The starting design is a 113-residue nanobody modelled against NADH dehydrogenase [ubiquinone] 1 alpha subcomplex subunit 2 from Apinae bees. All structures and binding effects described here are computed predictions, not laboratory findings.

Target sequence: MAAIKFGPQLKELRILLCQTSKSSQGVRDFIKQQYVPLKRSNPQFPVLIRECSDTEPVLYARYELGVEHRVSLQNLKSEEILKCIQELATSKPK

Starting design: QVQLQESGGGLVQPGGSLRLSCAASGTDFDPFRLGWYRQAPGKERELVASIYISGSTTYAESVEGRFTISRDNVKNTLYLQMNSLKPEDTAMYYCRDFDTNSWGQGTQVTVSS

Here is the predicted structure of the unmutated complex.
Amino acid sequence: MAAIKFGPQLKELRILLCQTSKSSQGVRDFIKQQYVPLKRSNPQFPVLIRECSDTEPVLYARYELGVEHRVSLQNLKSEEILKCIQELATSKPK
Amino acid sequence: QVQLQESGGGLVQPGGSLRLSCAASGTDFDPFRLGWYRQAPGKERELVASIYISGSTTYAESVEGRFTISRDNVKNTLYLQMNSLKPEDTAMYYCRDFDTNSWGQGTQVTVSS
Repeated sequence: MAAIKFGPQLKELRILLCQTSKSSQGVRDFIKQQYVPLKRSNPQFPVLIRECSDTEPVLYARYELGVEHRVSLQNLKSEEILKCIQELATSKPK
Repeated sequence: QVQLQESGGGLVQPGGSLRLSCAASGTDFDPFRLGWYRQAPGKERELVASIYISGSTTYAESVEGRFTISRDNVKNTLYLQMNSLKPEDTAMYYCRDFDTNSWGQGTQVTVSS
């Protein structure tokens, strides 16, 4: 299983989810199944998880110079969320 | 605000082909991830295919090998080439911009003998 390594351009990930909604089920599954291996590969990298009532799940990726990408995680499965994170880790900000 | 408009749906016989288009307008269109979803009557909306800004693609198992997603960044257009269509592909097809969680109004695809 290839480990994701966050490069110097990506500074922070923030994940918002609802603890009960169906649309956040994939995010809950991702946290259960994949968060620990991700943190172990990147122990000093901030991955902030926030539970919010009545919100759709979203991933914010913050880069250098205050650049931020927003990606909806609504109705994505755990493996799709991991793919999004992999793509964000290798993407350049616009 | 990104606005999305699908087109290209229609009635087609089994084994036939259609090409769906999704035109984007309204703002700078440089989404990290775009996708096509479909919804058959009485069923939940399901992801069919997606494409990342890198060019990387994903497909549902039910359409892999038959459908091809692509994007034209000059025309700000997302495409879905659908080959070897089956009756179970009958659905309303929607495009989605994952950055803004924007959806089009949909285009109907009907596969019937």

Residues are numbered sequentially along each chain, not by an antibody scheme. In the binder's CDR1 loop, Phe32 rests against target Val71, Glu87 and Leu88, and Arg33 against Cys84. In CDR2, Tyr52, Ser54 and Ser56 meet the target helix bearing Lys83 and Glu87. CDR3 follows a target strand, with Phe98 bonded backbone to backbone with target Ser72. Framework Glu44 forms a salt bridge with target Lys22.

Each mutant is made from, and compared with, the best design so far, called the incumbent.

## Mutant 1

Binder Asp99, in CDR3, hydrogen-bonds through its backbone to target Arg70. What does Asp99 to Asn do?

Result: The predicted effect is positive, and this mutant becomes the incumbent. Asn99 bonds to the backbone of target Arg70 and Ser72 and packs against Val71. An amide can donate hydrogen bonds where a carboxylate cannot, which probably suits this strand. Among other shifts, binder Asp30 gains a bond to target His69, while binder Arg96 loses its bond to Ser72.

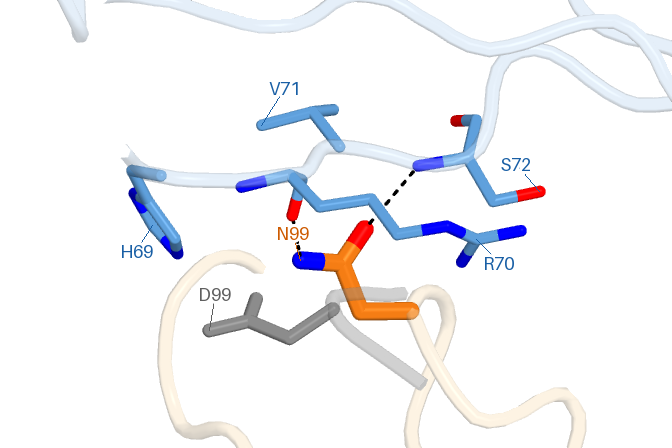
Asp99 to Asn, with the old side chain in gray, the new one in orange, and target His69, Arg70, Val71 and Ser72 in blue. Dashes in these pictures mark polar contacts in a single prediction; the discussion ignores those that don't recur across predictions.

## Mutant 2

Binder Asp30, in CDR1, now hydrogen-bonds to target His69. How does Asp30 to Ser fare?

Result: The substitution is predicted to be very damaging, and the binder cannot be placed reliably. Serine may be too short to engage His69.

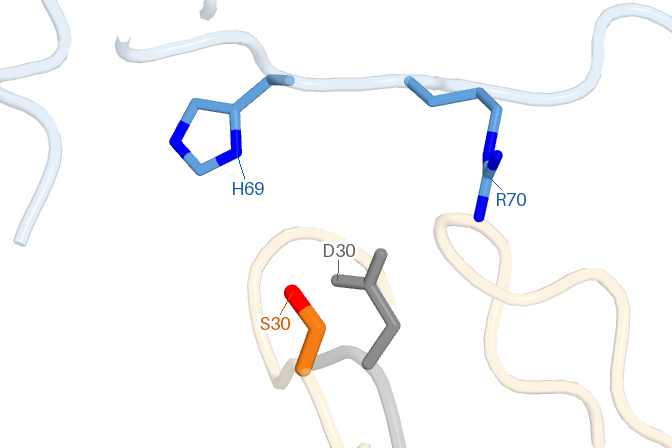
Asp30 to Ser, beside target His69 and Arg70.

## Mutant 3

What happens when the same partner of target His69 becomes a longer, neutral residue, in Asp30 to Gln?

Result: The predicted effect is strongly negative, with no dependable binding arrangement. Glutamine can form hydrogen bonds, so that ability alone appears insufficient here.

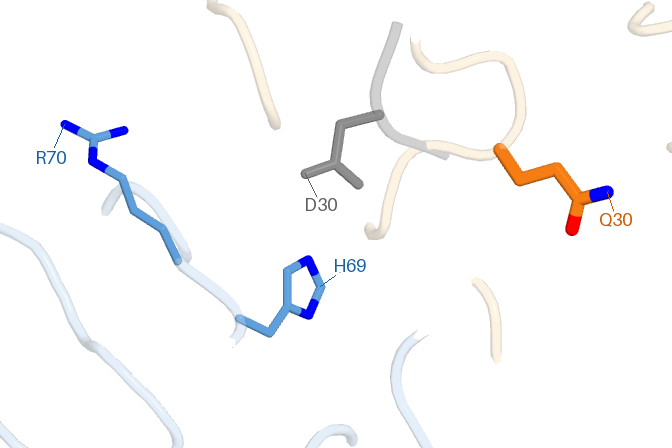
Asp30 to Gln, overlaid on the earlier design's pose, with target His69 and Arg70.

## Mutant 4

In the incumbent, CDR1 Phe32 lies against target His69, Val71, Cys84, Glu87 and Leu88. What follows from Phe32 to Ser?

Result: Serine is predicted to be highly damaging, and no convincing complex emerges. Its small polar side chain probably leaves this partly hydrophobic patch uncovered.

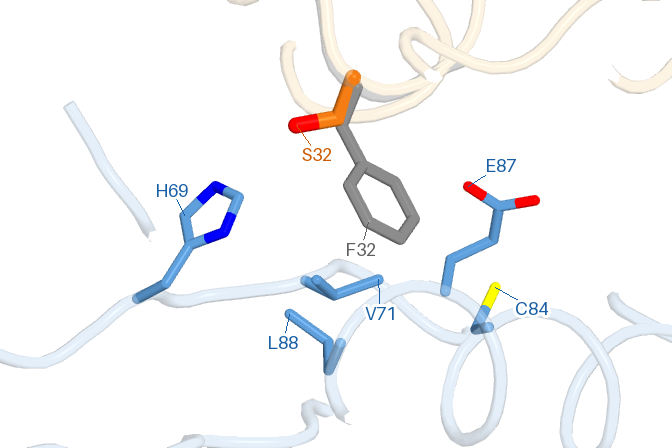
Phe32 to Ser, overlaid on the earlier design's pose, with target His69, Val71, Cys84, Glu87 and Leu88.

## Mutant 5

Phe32 to Tyr keeps the binder's ring at that patch and adds a hydroxyl. What is the effect?

Result: The predicted effect is sharply negative, and the binder's position becomes uncertain. One possibility is that the hydroxyl crowds the site or is buried without a partner.

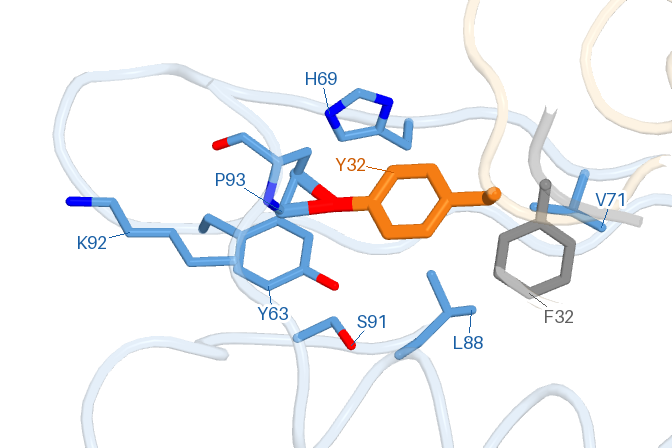
Phe32 to Tyr, among target Tyr63, His69, Val71, Leu88, Ser91, Lys92 and Pro93.

## Mutant 6

Binder Asp30 still bonds to target His69. How does Asp30 to Tyr compare?

Result: Tyrosine is predicted to be tolerated, with no clear gain, so Asp30 stays. Tyr30 packs against His69, while binder Phe32 loses its contact with that histidine. Ring packing may replace the hydrogen bond, although the contacts do not explain why glutamine cannot serve either role.

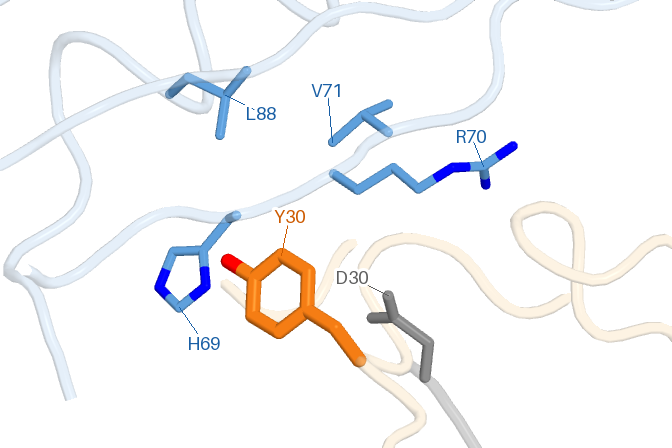
Asp30 to Tyr, with target His69, Arg70, Val71 and Leu88.

## Mutant 7

Binder Phe32 covers the patch around target Val71 and Leu88. What comes of Phe32 to Leu, which is hydrophobic but not aromatic?

Result: This substitution is predicted to be severely damaging, leaving no trustworthy pose. Together with serine and tyrosine, leucine suggests that the site needs the size and flat shape of an unmodified phenyl ring.

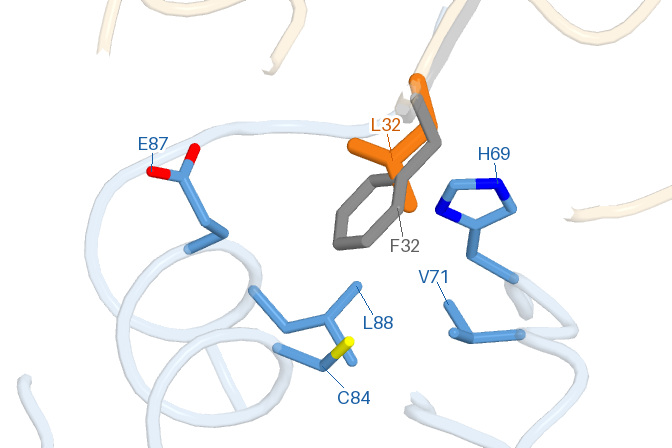
Phe32 to Leu, overlaid on the earlier design's pose, with target His69, Val71, Cys84, Glu87 and Leu88.

## Mutant 8

In the incumbent, CDR1 Arg33 forms a salt bridge with target Glu80. What does Arg33 to Phe bring?

Result: Phenylalanine is predicted to be advantageous and joins Asn99 in the incumbent. It packs against target Val71, Leu76 and Cys84, and covering this nonpolar surface between strand and helix plausibly outweighs the lost salt bridge. Binder Tyr37 and Tyr52 gain bonds to the target backbone at Asn75 and Cys84, respectively, and binder Leu47 meets Glu80. A few contacts disappear, including the bond from Asn99 to target Arg70.

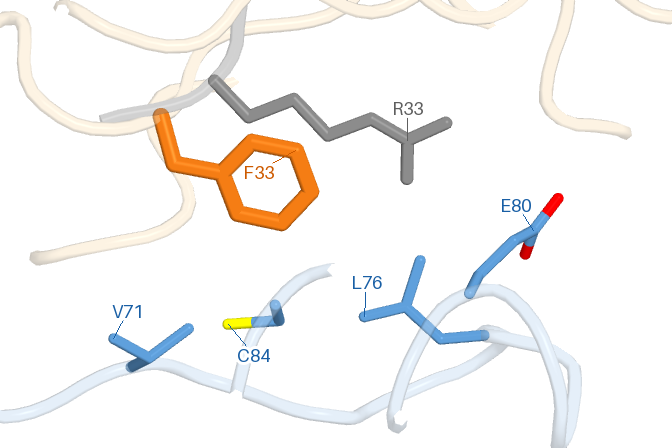
Arg33 to Phe, with target Val71, Leu76, Glu80 and Cys84.

## Mutant 9

Binder Thr100, in CDR3, only grazes target Arg70. What does Thr100 to Gln change?

Result: The predicted effect is neutral, and the incumbent stands. Gln100 hydrogen-bonds to Arg70, and binder Asn99 regains its bond to that residue's backbone. These bonds may do little more than replace bonds to water.

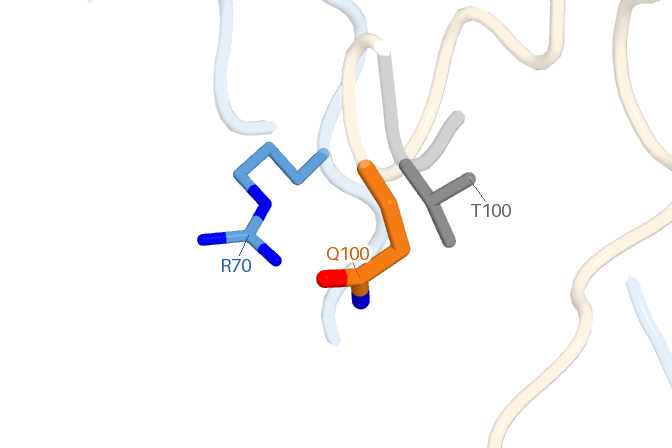
Thr100 to Gln, beside target Arg70.

## Mutant 10

Binder Phe33 now sits against target Val71, Leu76 and Cys84. How does the design respond to Phe33 to Thr?

Result: Threonine is predicted to be very damaging, and no reliable pose is found. This short, branched residue probably lacks the reach that lets both phenylalanine and arginine engage the target.

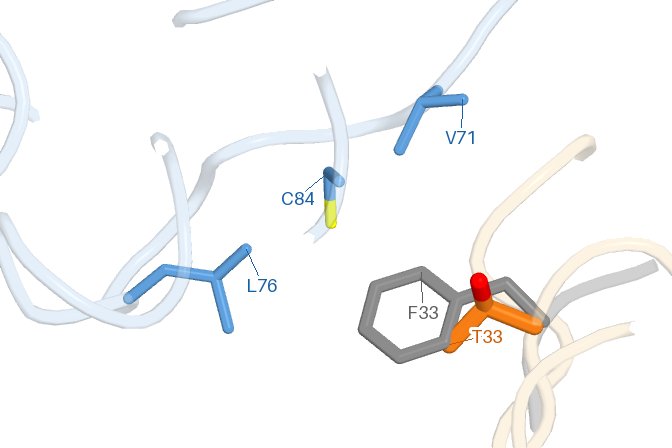
Phe33 to Thr, with target Val71, Leu76 and Cys84.

## Mutant 11

Binder Pro31, in CDR1, has no consistent target contact, and Asn99 by now only brushes target Arg70. What do Pro31 to Ala and Asn99 to Tyr do together?

Result: For the pair, the predicted effect is positive, and both enter the incumbent. Tyr99 packs against target His69 and Arg70 and bonds to Arg70 through its own backbone. Binder Asp30 now packs against His69, and Phe32 reaches target Ser91. Ala31 makes no lasting contact but could alter the loop's flexibility, so neither substitution can be credited alone.

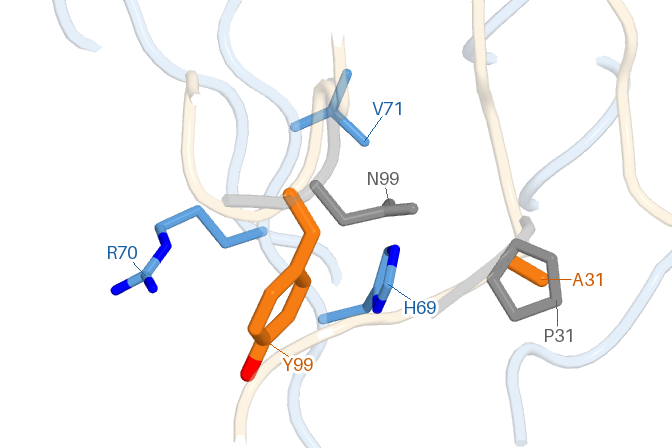
Pro31 to Ala and Asn99 to Tyr, with target His69, Arg70 and Val71.

## Mutant 12

Binder Phe33 touches target Val71 and Cys84. In CDR2, Tyr52 lies along target Lys83, Cys84 and Glu87 and bonds to the Cys84 backbone. What happens when Phe33 to Ile is combined with Tyr52 to Asn?

Result: The combination is predicted to be highly damaging, with no credible placement of the binder. Losing two rings probably strips much of the packing around Cys84, though their shares cannot be separated.

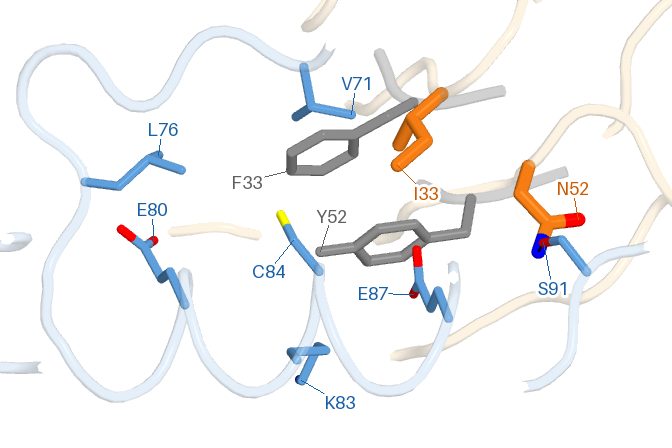
Phe33 to Ile and Tyr52 to Asn, with target Val71, Leu76, Glu80, Lys83, Cys84, Glu87 and Ser91.

## Mutant 13

The target helix under binder Tyr52 presents both basic Lys83 and acidic Glu87. How does Tyr52 to Arg fare?

Result: Here the predicted effect is strongly negative, and the complex is poorly defined. Arginine might pair with Glu87, but it probably loses the ring's fit against the helix and may be repelled by Lys83.

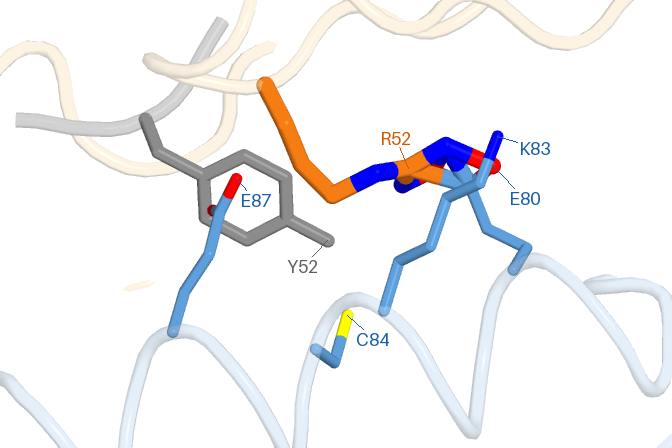
Tyr52 to Arg, with target Glu80, Lys83, Cys84 and Glu87.

## Mutant 14

Binder Thr100 remains in marginal contact with target Arg70. What follows when Thr100 to Asp places a negative charge there?

Result: Aspartate is predicted to be tolerated, but it is not carried forward. It forms no stable target contact, and binder Phe32 loses touch with target Ser91. The similar showing of threonine, glutamine and aspartate suggests a peripheral position.

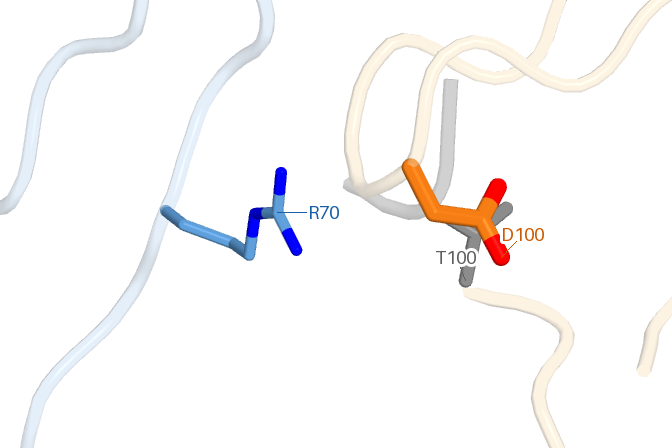
Thr100 to Asp, beside target Arg70.

## Mutant 15

Binder Phe98, in CDR3, pairs its backbone with that of target Ser72 and packs against Leu76. What does Phe98 to Asp do?

Result: The predicted effect is negative and large, with no well-supported pose. Aspartate has the same backbone groups, so the likely cause is the side chain, which puts a charge where a ring met nonpolar Leu76.

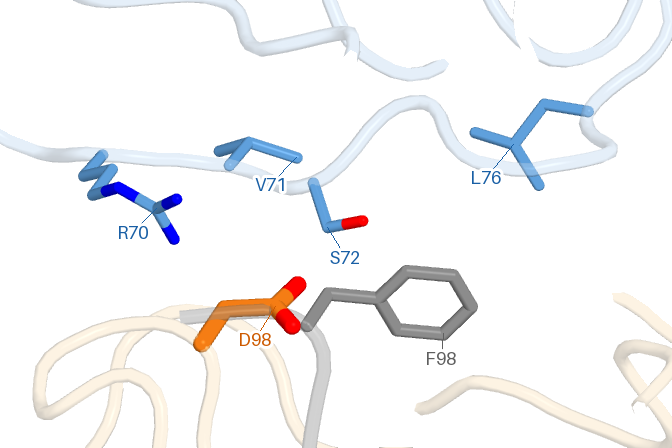
Phe98 to Asp, with target Arg70, Val71, Ser72 and Leu76.

## Mutant 16

In the incumbent, CDR3 Arg96 again hydrogen-bonds to target Ser72, and it also lies against Gln74 and bonds to its backbone. What is the effect of Arg96 to Ser?

Result: Serine is predicted to be severely damaging, leaving the binding mode unresolved, and Arg96 stays. The shorter side chain presumably cannot span the distance to these partners.

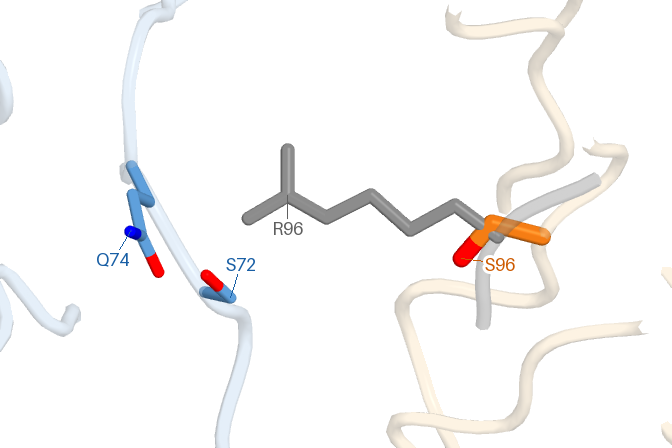
Arg96 to Ser, with target Ser72 and Gln74.

## The best design

Mutant 11 is the best overall, differing from the start by Pro31 to Ala, Arg33 to Phe and Asp99 to Tyr, the last by way of Asn. Relative to the start, the predicted effect is strongly positive, although the modelled interface is only moderately certain.

Final design: QVQLQESGGGLVQPGGSLRLSCAASGTDFDAFFLGWYRQAPGKERELVASIYISGSTTYAESVEGRFTISRDNVKNTLYLQMNSLKPEDTAMYYCRDFYTNSWGQGTQVTVSS

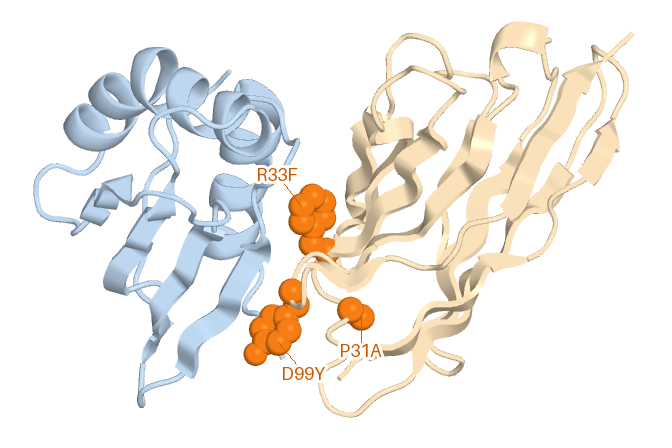
The whole final complex, with the target in pale blue, the binder in pale orange and side chains that differ from the start as orange spheres.

## What this target wants

The predictions favor aromatic binder residues over the target surface formed by Val71, Leu76, Cys84 and Leu88 and along the adjoining helix face: phenylalanine at 32, 33 and 98, and tyrosine at 52. Along the target strand, they favor backbone pairing with Ser72 and the long reach of binder Arg96. At binder position 99, asparagine is preferred to aspartate, and tyrosine does better still when accompanied by Ala31. Position 30 appears to need a side chain that engages target His69, as aspartate and tyrosine do, while position 100 accepts both polar replacements without benefit.

The predictions argue against serine or glutamine at binder position 30, threonine at 33, arginine at 52, serine at 96 and aspartate at 98, and against combining Ile33 with Asn52. They also favor leaving Phe32 alone, since even its close relatives tyrosine and leucine are predicted to be very damaging.